# Fitting a nanobody to a TPR domain

How can one protein surface suit both oily and charged neighbors? Our target, a TPR domain protein from Spirochaetaceae, offers helices and loops where aromatic rings lie beside acids and bases. A binder must cover nonpolar surface while finding partners for the polar groups it buries.

Every structure and outcome here is computed, and none has been tested experimentally.

Target: MQKGIHLYKEGKFQEALRFFRSIDVEEDQYSQVSYYLGLCYTRLEQYDEALIYLDQVIASSDDFAQAYQSRMVIGYIYAETGRYRLAEFEFQHLLDEGYESARVHAALGYILYEQGNIPGSIKNLEEALNIDPENPTALNSLAFIMADQGLRLSVARDYIRRALNIRPDSAAYMDTLGWVLFKSGELEGAMKALKKARDLAPDEKEIQEHFAHVKKAGMINS

Starting nanobody: QVQLQESGGGLVQPGGSLRLSCAASGSISRINFMGWYRQAPGKQREQVATITRGGIERYADSVKGRFTISRDNAKNTVYLQMNSLKPEDTAVYYCNAFLDSKLLDDDESWGQGTQVTVSS

Predicted structure:
Amino acid sequence: MQKGIHLYKEGKFQEALRFFRSIDVEEDQYSQVSYYLGLCYTRLEQYDEALIYLDQVIASSDDFAQAYQSRMVIGYIYAETGRYRLAEFEFQHLLDEGYESARVHAALGYILYEQGNIPGSIKNLEEALNIDPENPTALNSLAFIMADQGLRLSVARDYIRRALNIRPDSAAYMDTLGWVLFKSGELEGAMKALKKARDLAPDEKEIQEHFAHVKKAGMINS
Amino acid sequence: QVQLQESGGGLVQPGGSLRLSCAASGSISRINFMGWYRQAPGKQREQVATITRGGIERYADSVKGRFTISRDNAKNTVYLQMNSLKPEDTAVYYCNAFLDSKLLDDDESWGQGTQVTVSS
């Protein structure tokens, strides 16, 4: 068990997968092996296999933490594969069972935003910050959504600056800062931030699109 | 990080009671839920009870009706009230906190353990 877990934590997912597929364990360890198989397959983007093993954990585990984590990962897989209604069901199920964490609320907030439910998205992201005021993912997501919707731009600016204080080299957070500044009418600051985001992650299409959009708006309006 | 400090273990006769405490410090806003595990000599570590941030309690079948988990949010402390203790409850009891972390990575904090011995 520990050898495979160590390989997983070192990022050696193929080696960890081979280890967990090969070990012979007692029946009381089957859920733990299935859990790590599910995680390994998820890391390797073999989502169909991952779902099989994670469902086994939920069906059979006496460990509440493993069941919670398996449902979180299943929700992640559904979100990654564009199955947002299924992802929403999994995250709402966790809330219904009393697993009210900042991570569950932030995940649900993202899923609701992708489905066009803006009020539900904001409510969940604000609850994530109520639980963990320094959650950088929730700070960034709220800042972006507020800017994109033209809502409470001074609050959006505060949130994204707090996220950048936590992760100063995040291309995604720098991109959000640029978008917030653009929506606030601060075109020069927006261009500076988006250029830095592009330099940090030059292959990121969304950042390229935001940069091009703001550049075009500056040429037309000035 | 989160640091966990257990207390309250000891020697007790069958049918007796003990109360374990676990005080959390550090990045406590990241704690998703807390609980107790135990490990008897020669046995695998097993989950005993958990309590969520919202106060939802879950118990292993072997301790239902005898053990009660509770929390004091002002003190960031979780308690395990253990009643009607049996020799089979003899183990090292570990406090555990499950933390919000990167989705695909386990992130837990463990206490050092406290010995509970139930013997006549």

Numbering runs sequentially along each chain, without an antibody scheme. Residues belong to the binder unless marked as the target's. Each trial modifies the parent, the best design so far.

## Trial 1: I56H and L103I

I56 in CDR2 grazes target E97 and G98, while L103 in CDR3 rests against target M72 and Y76. Replacing both is predicted to leave binding about the same, and the parent stays.

H56 sits closer against the same residues, and I103 keeps leucine's partners. Swapping nonpolar isomers probably changes little here.

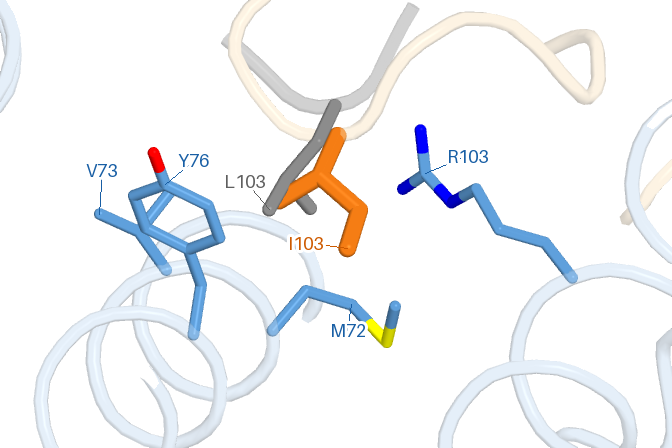
L103I near target M72 and Y76, with the old side chain gray, the new one orange and target residues blue. In every panel, a dashed line is a polar contact in that particular model; only those that persist from model to model count as bonds in the text.

## Trial 2: K102S and L103R

In CDR3, K102 only brushes target R103, and L103 lies against target M72 and Y76. These replacements are predicted to boost binding, and both enter the parent.

Binder R103 retains target Y76 and forms a backbone hydrogen bond to target R103. N32 and R53 also gain hydrogen bonds to the target. Removing lysine near a target arginine may ease repulsion, but neither replacement can take sole credit.

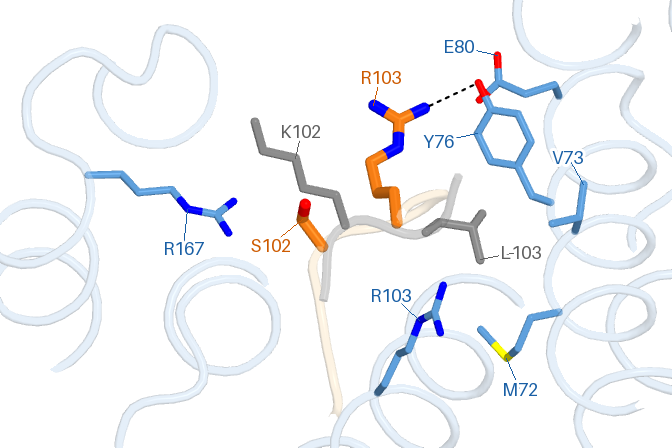
L103R and K102S near target M72, Y76, R103 and R167.

## Trial 3: N32G and R53Y

N32 in CDR1 hydrogen-bonds to target Y68 and S101, and R53 in CDR2 to the backbone of target E100. The pair is predicted to weaken binding sharply and is discarded.

G32 hardly reaches target S101, and Y53 lies against target I131. Nonpolar contact apparently cannot repay the lost hydrogen bonds.

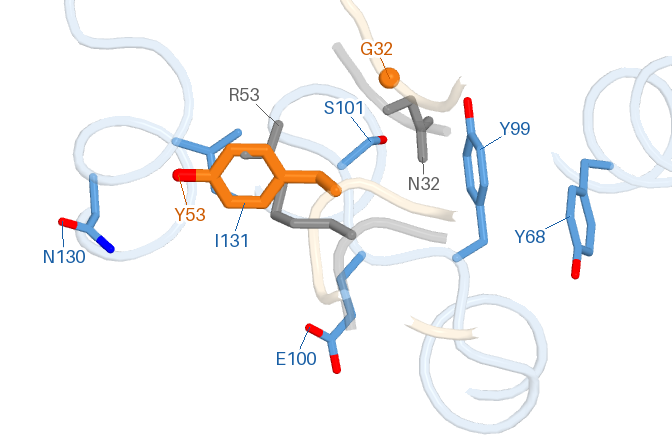
N32G and R53Y near target Y68, E100, S101 and I131.

## Trial 4: R58S and S101T

R58 in CDR2 lies along target F64 and Y99 and makes a salt bridge with target E97. S101 in CDR3 skims target R103. Predicted binding diminishes greatly, so the parent stands.

S58 keeps only target F64, and T101 grazes target R167. Losing arginine's reach and charge is a plausible cause, although threonine may contribute.

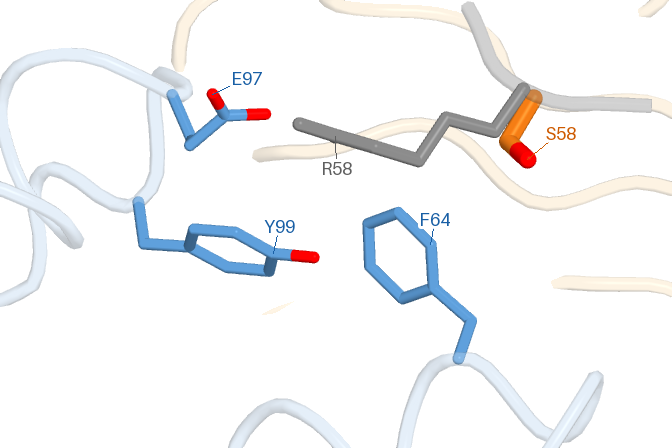
R58S near target F64, E97 and Y99.

## Trial 5: F33K

F33 in CDR1 nestles against target A65, Y68 and Y99. Lysine here is predicted to weaken binding severely and is rejected.

The complex cannot be modelled reliably, leaving no new contacts to read. Burying a charge among these largely nonpolar side chains is probably costly.

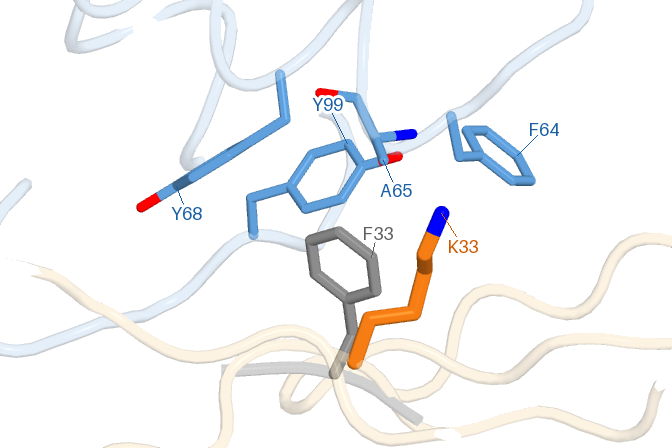
F33K, with target F64, A65, Y68 and Y99.

## Trial 6: S29D, R58D, F98Y and S101L

S29 in CDR1 grazes target I131 and D132, and R58 pairs with target E97. In CDR3, F98 contacts target A65 and Y68, while S101 brushes target R103. Together the replacements are predicted to diminish binding greatly, and none is kept.

Y98 adds hydrogen bonds to target Q69 and R103, but D58 loses the salt bridge and L101 finds no stable partner. D29 meets target D132. Adding acids to an acidic region may be unfavorable.

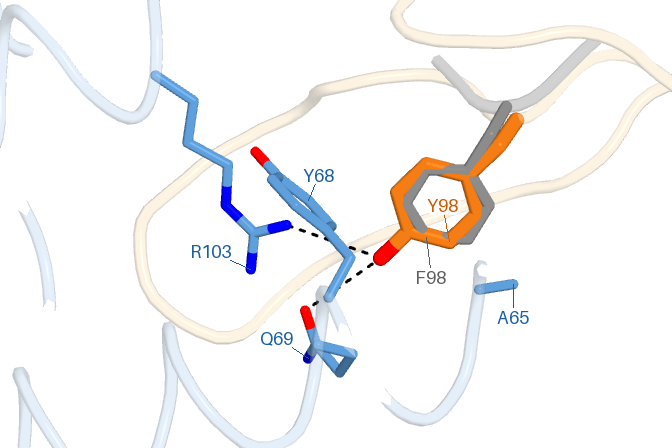
F98Y near target A65, Y68, Q69 and R103.

## Trial 7: D105G

D105 in CDR3 forms a salt bridge with target R43 and a backbone hydrogen bond to target R103. This replacement is predicted to weaken binding drastically, leaving the parent in place.

G105 makes only glancing contacts, and hydrogen bonds from N32 and R53 disappear too. Beyond removing this parent's salt bridge, glycine may loosen the loop and shift the whole fit.

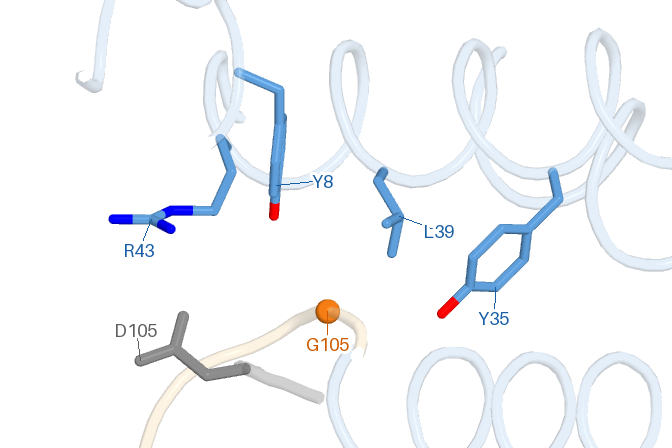
D105G near target Y8, Y35, L39 and R43.

## Trial 8: T50I, Y59F, S101Y and S102A

In CDR2, T50 presses on target F64 and Y59 grazes it. S101 brushes target R103, as does S102, which also nears target R167. The set is predicted to diminish binding and is dropped.

The new side chains make similar contacts, but T52 slips off target G98 and R58 off target Y99. CDR2 may sit less snugly, though no single cause stands out.

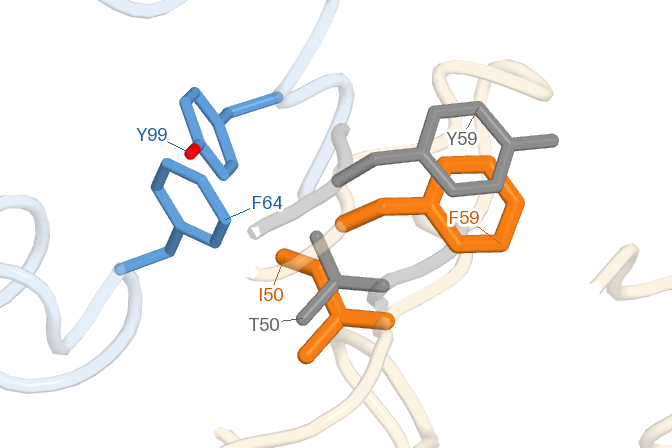
T50I and Y59F near target F64 and Y99.

## Trial 9: F33L

F33 occupies the patch formed by target A65, Y68 and Y99. Leucine is predicted to strengthen binding, giving a new parent.

L33 keeps the same partners. Framework Y37 and Q47 gain contacts with target D63, while N32 trades its hydrogen bonds for contact with target Y99. Set beside F33K, this suggests that the patch needs nonpolar character, and that a smaller side chain lets the binder settle better.

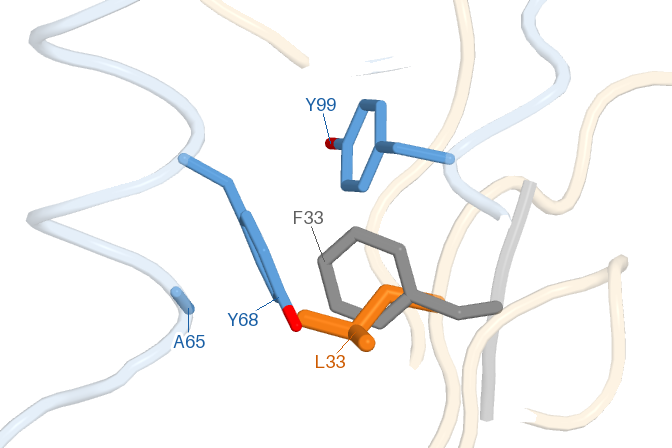
F33L against target A65, Y68 and Y99.

## Trial 10: G54L and S101Q

G54 in CDR2 shares a backbone hydrogen bond with target G98. S101 now bonds to target R103 through both backbone and side chain. A steep loss of binding is predicted, so neither replacement survives.

L54 touches target E100, but it and R53 lose their backbone bonds to target G98. Q101 retains only its backbone bond. Both sites may need small residues for a close approach.

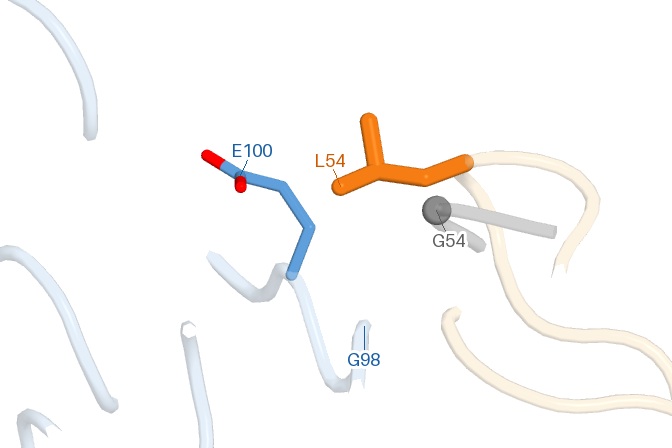
G54L near target G98 and E100.

## Trial 11: R103G

Binder R103 now lies near the like charge of target K9, with its backbone bonded to target R103. Predicted binding is essentially unchanged by glycine, and the parent is retained.

G103 preserves the backbone bond, suggesting that the side chain contributes little overall.

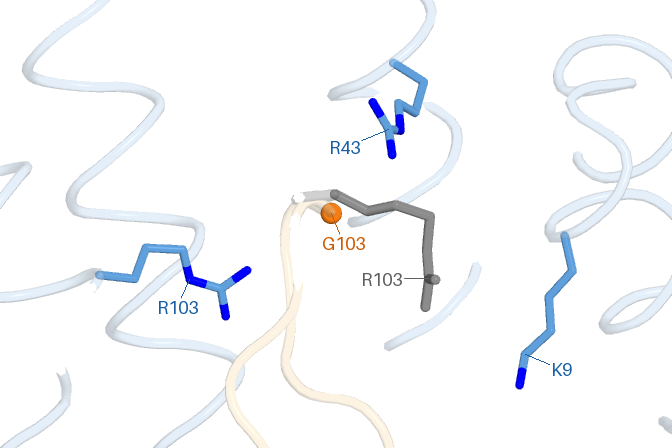
R103G near target K9, R43 and R103.

## Trial 12: F98L, L99V, R103G and D105A

Within CDR3, F98 touches target A65, L99 has no consistent partner, and R103 remains near target K9. D105 now contacts target Y8 and L39, without its earlier salt bridge. The combination is predicted to boost binding and becomes the parent.

L98 reaches target A65, Q69 and Y99, while V99 stays unengaged. The backbones of G103 and A105 bond to target R103, and R30 gains a salt bridge with target D132. Alanine may preserve a loop shape that glycine at 105 did not, but the parents differ and the credit cannot be divided.

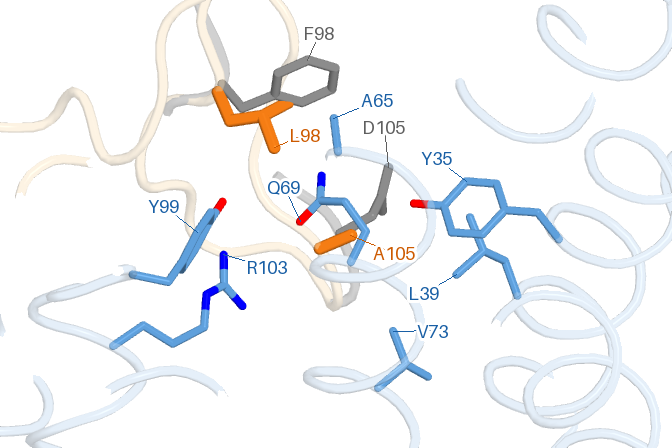
D105A and F98L near target L39, A65, Q69, Y99 and R103.

## Trial 13: R30K and D100Y

R30 in CDR1 pairs with target D132. D100 in CDR3 lies near that same acid and hydrogen-bonds to target S101. These replacements are predicted to weaken binding and are set aside.

K30 keeps the salt bridge. Y100 leans on target R103, which loses its bond to binder S101's side chain. Tyrosine's bulk may disrupt this polar network.

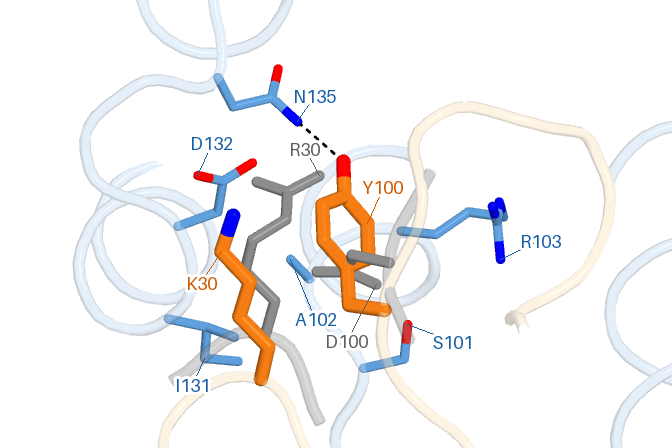
D100Y and R30K near target S101, R103 and D132.

## Trial 14: N32H and Y59I

N32 rests on target Y99 and S101, and Y59 skims target F64. The pair is predicted to diminish binding, so the parent holds.

H32 gains a hydrogen bond to the backbone of target E100 as R53 loses its own, and T52 leaves target Y99. I59 remains marginal. Histidine may simply displace a useful interaction.

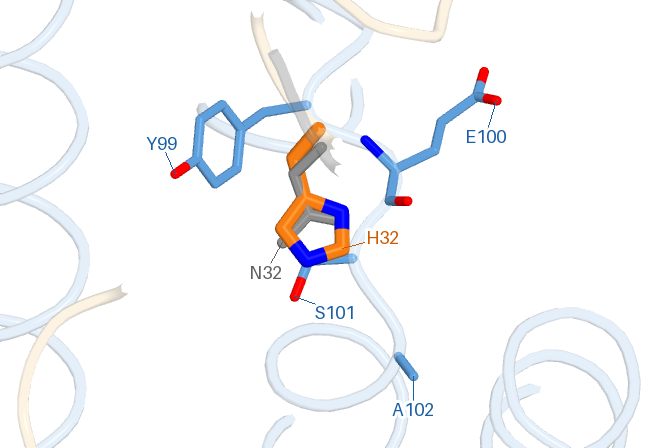
N32H near target Y99, E100 and S101.

## The final design

The best design comes from trial 12 and is predicted to bind far more strongly than the start, with a confidently modelled interface. Relative to the start, it carries F33L, F98L, L99V, K102S, L103G and D105A.

Final nanobody: QVQLQESGGGLVQPGGSLRLSCAASGSISRINLMGWYRQAPGKQREQVATITRGGIERYADSVKGRFTISRDNAKNTVYLQMNSLKPEDTAVYYCNALVDSSGLADDESWGQGTQVTVSS

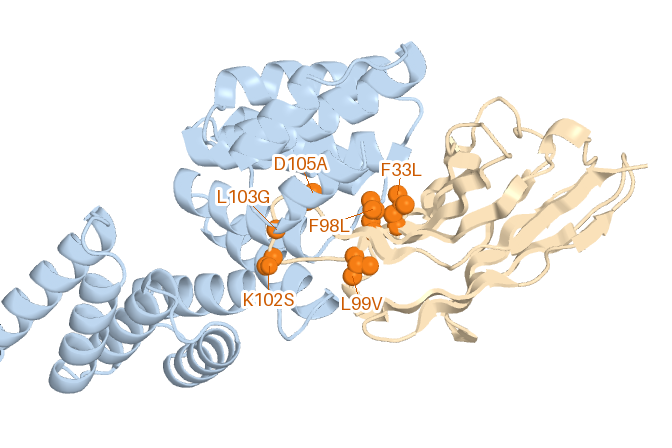
The final complex, with the target pale blue, the binder pale orange and side chains that differ from the start as orange spheres.

## What this target wants

The predictions favor nonpolar side chains against target A65 and Y99: leucine at 33 and, less certainly, at 98. L104 covers target T42, R43 and Y76, while framework Y37 and Q47 hydrogen-bond to target D63.

Around these, the favored design pairs R58 with target E97 and R30 with target D132. T52, R53 and G54 bond to the backbone of the target's E97 to E100 stretch, with N32 alongside. D100 bonds to target S101, while binder S101, D106 and the CDR3 backbone engage target R103. Position 103 tolerates varied side chains.

The clearest replacements to avoid are lysine at 33 and glycine at 105. Losing arginine at 58, replacing N32, or enlarging 54, 100 or 101 also accompanies weaker predicted binding, although each was tested only in combination.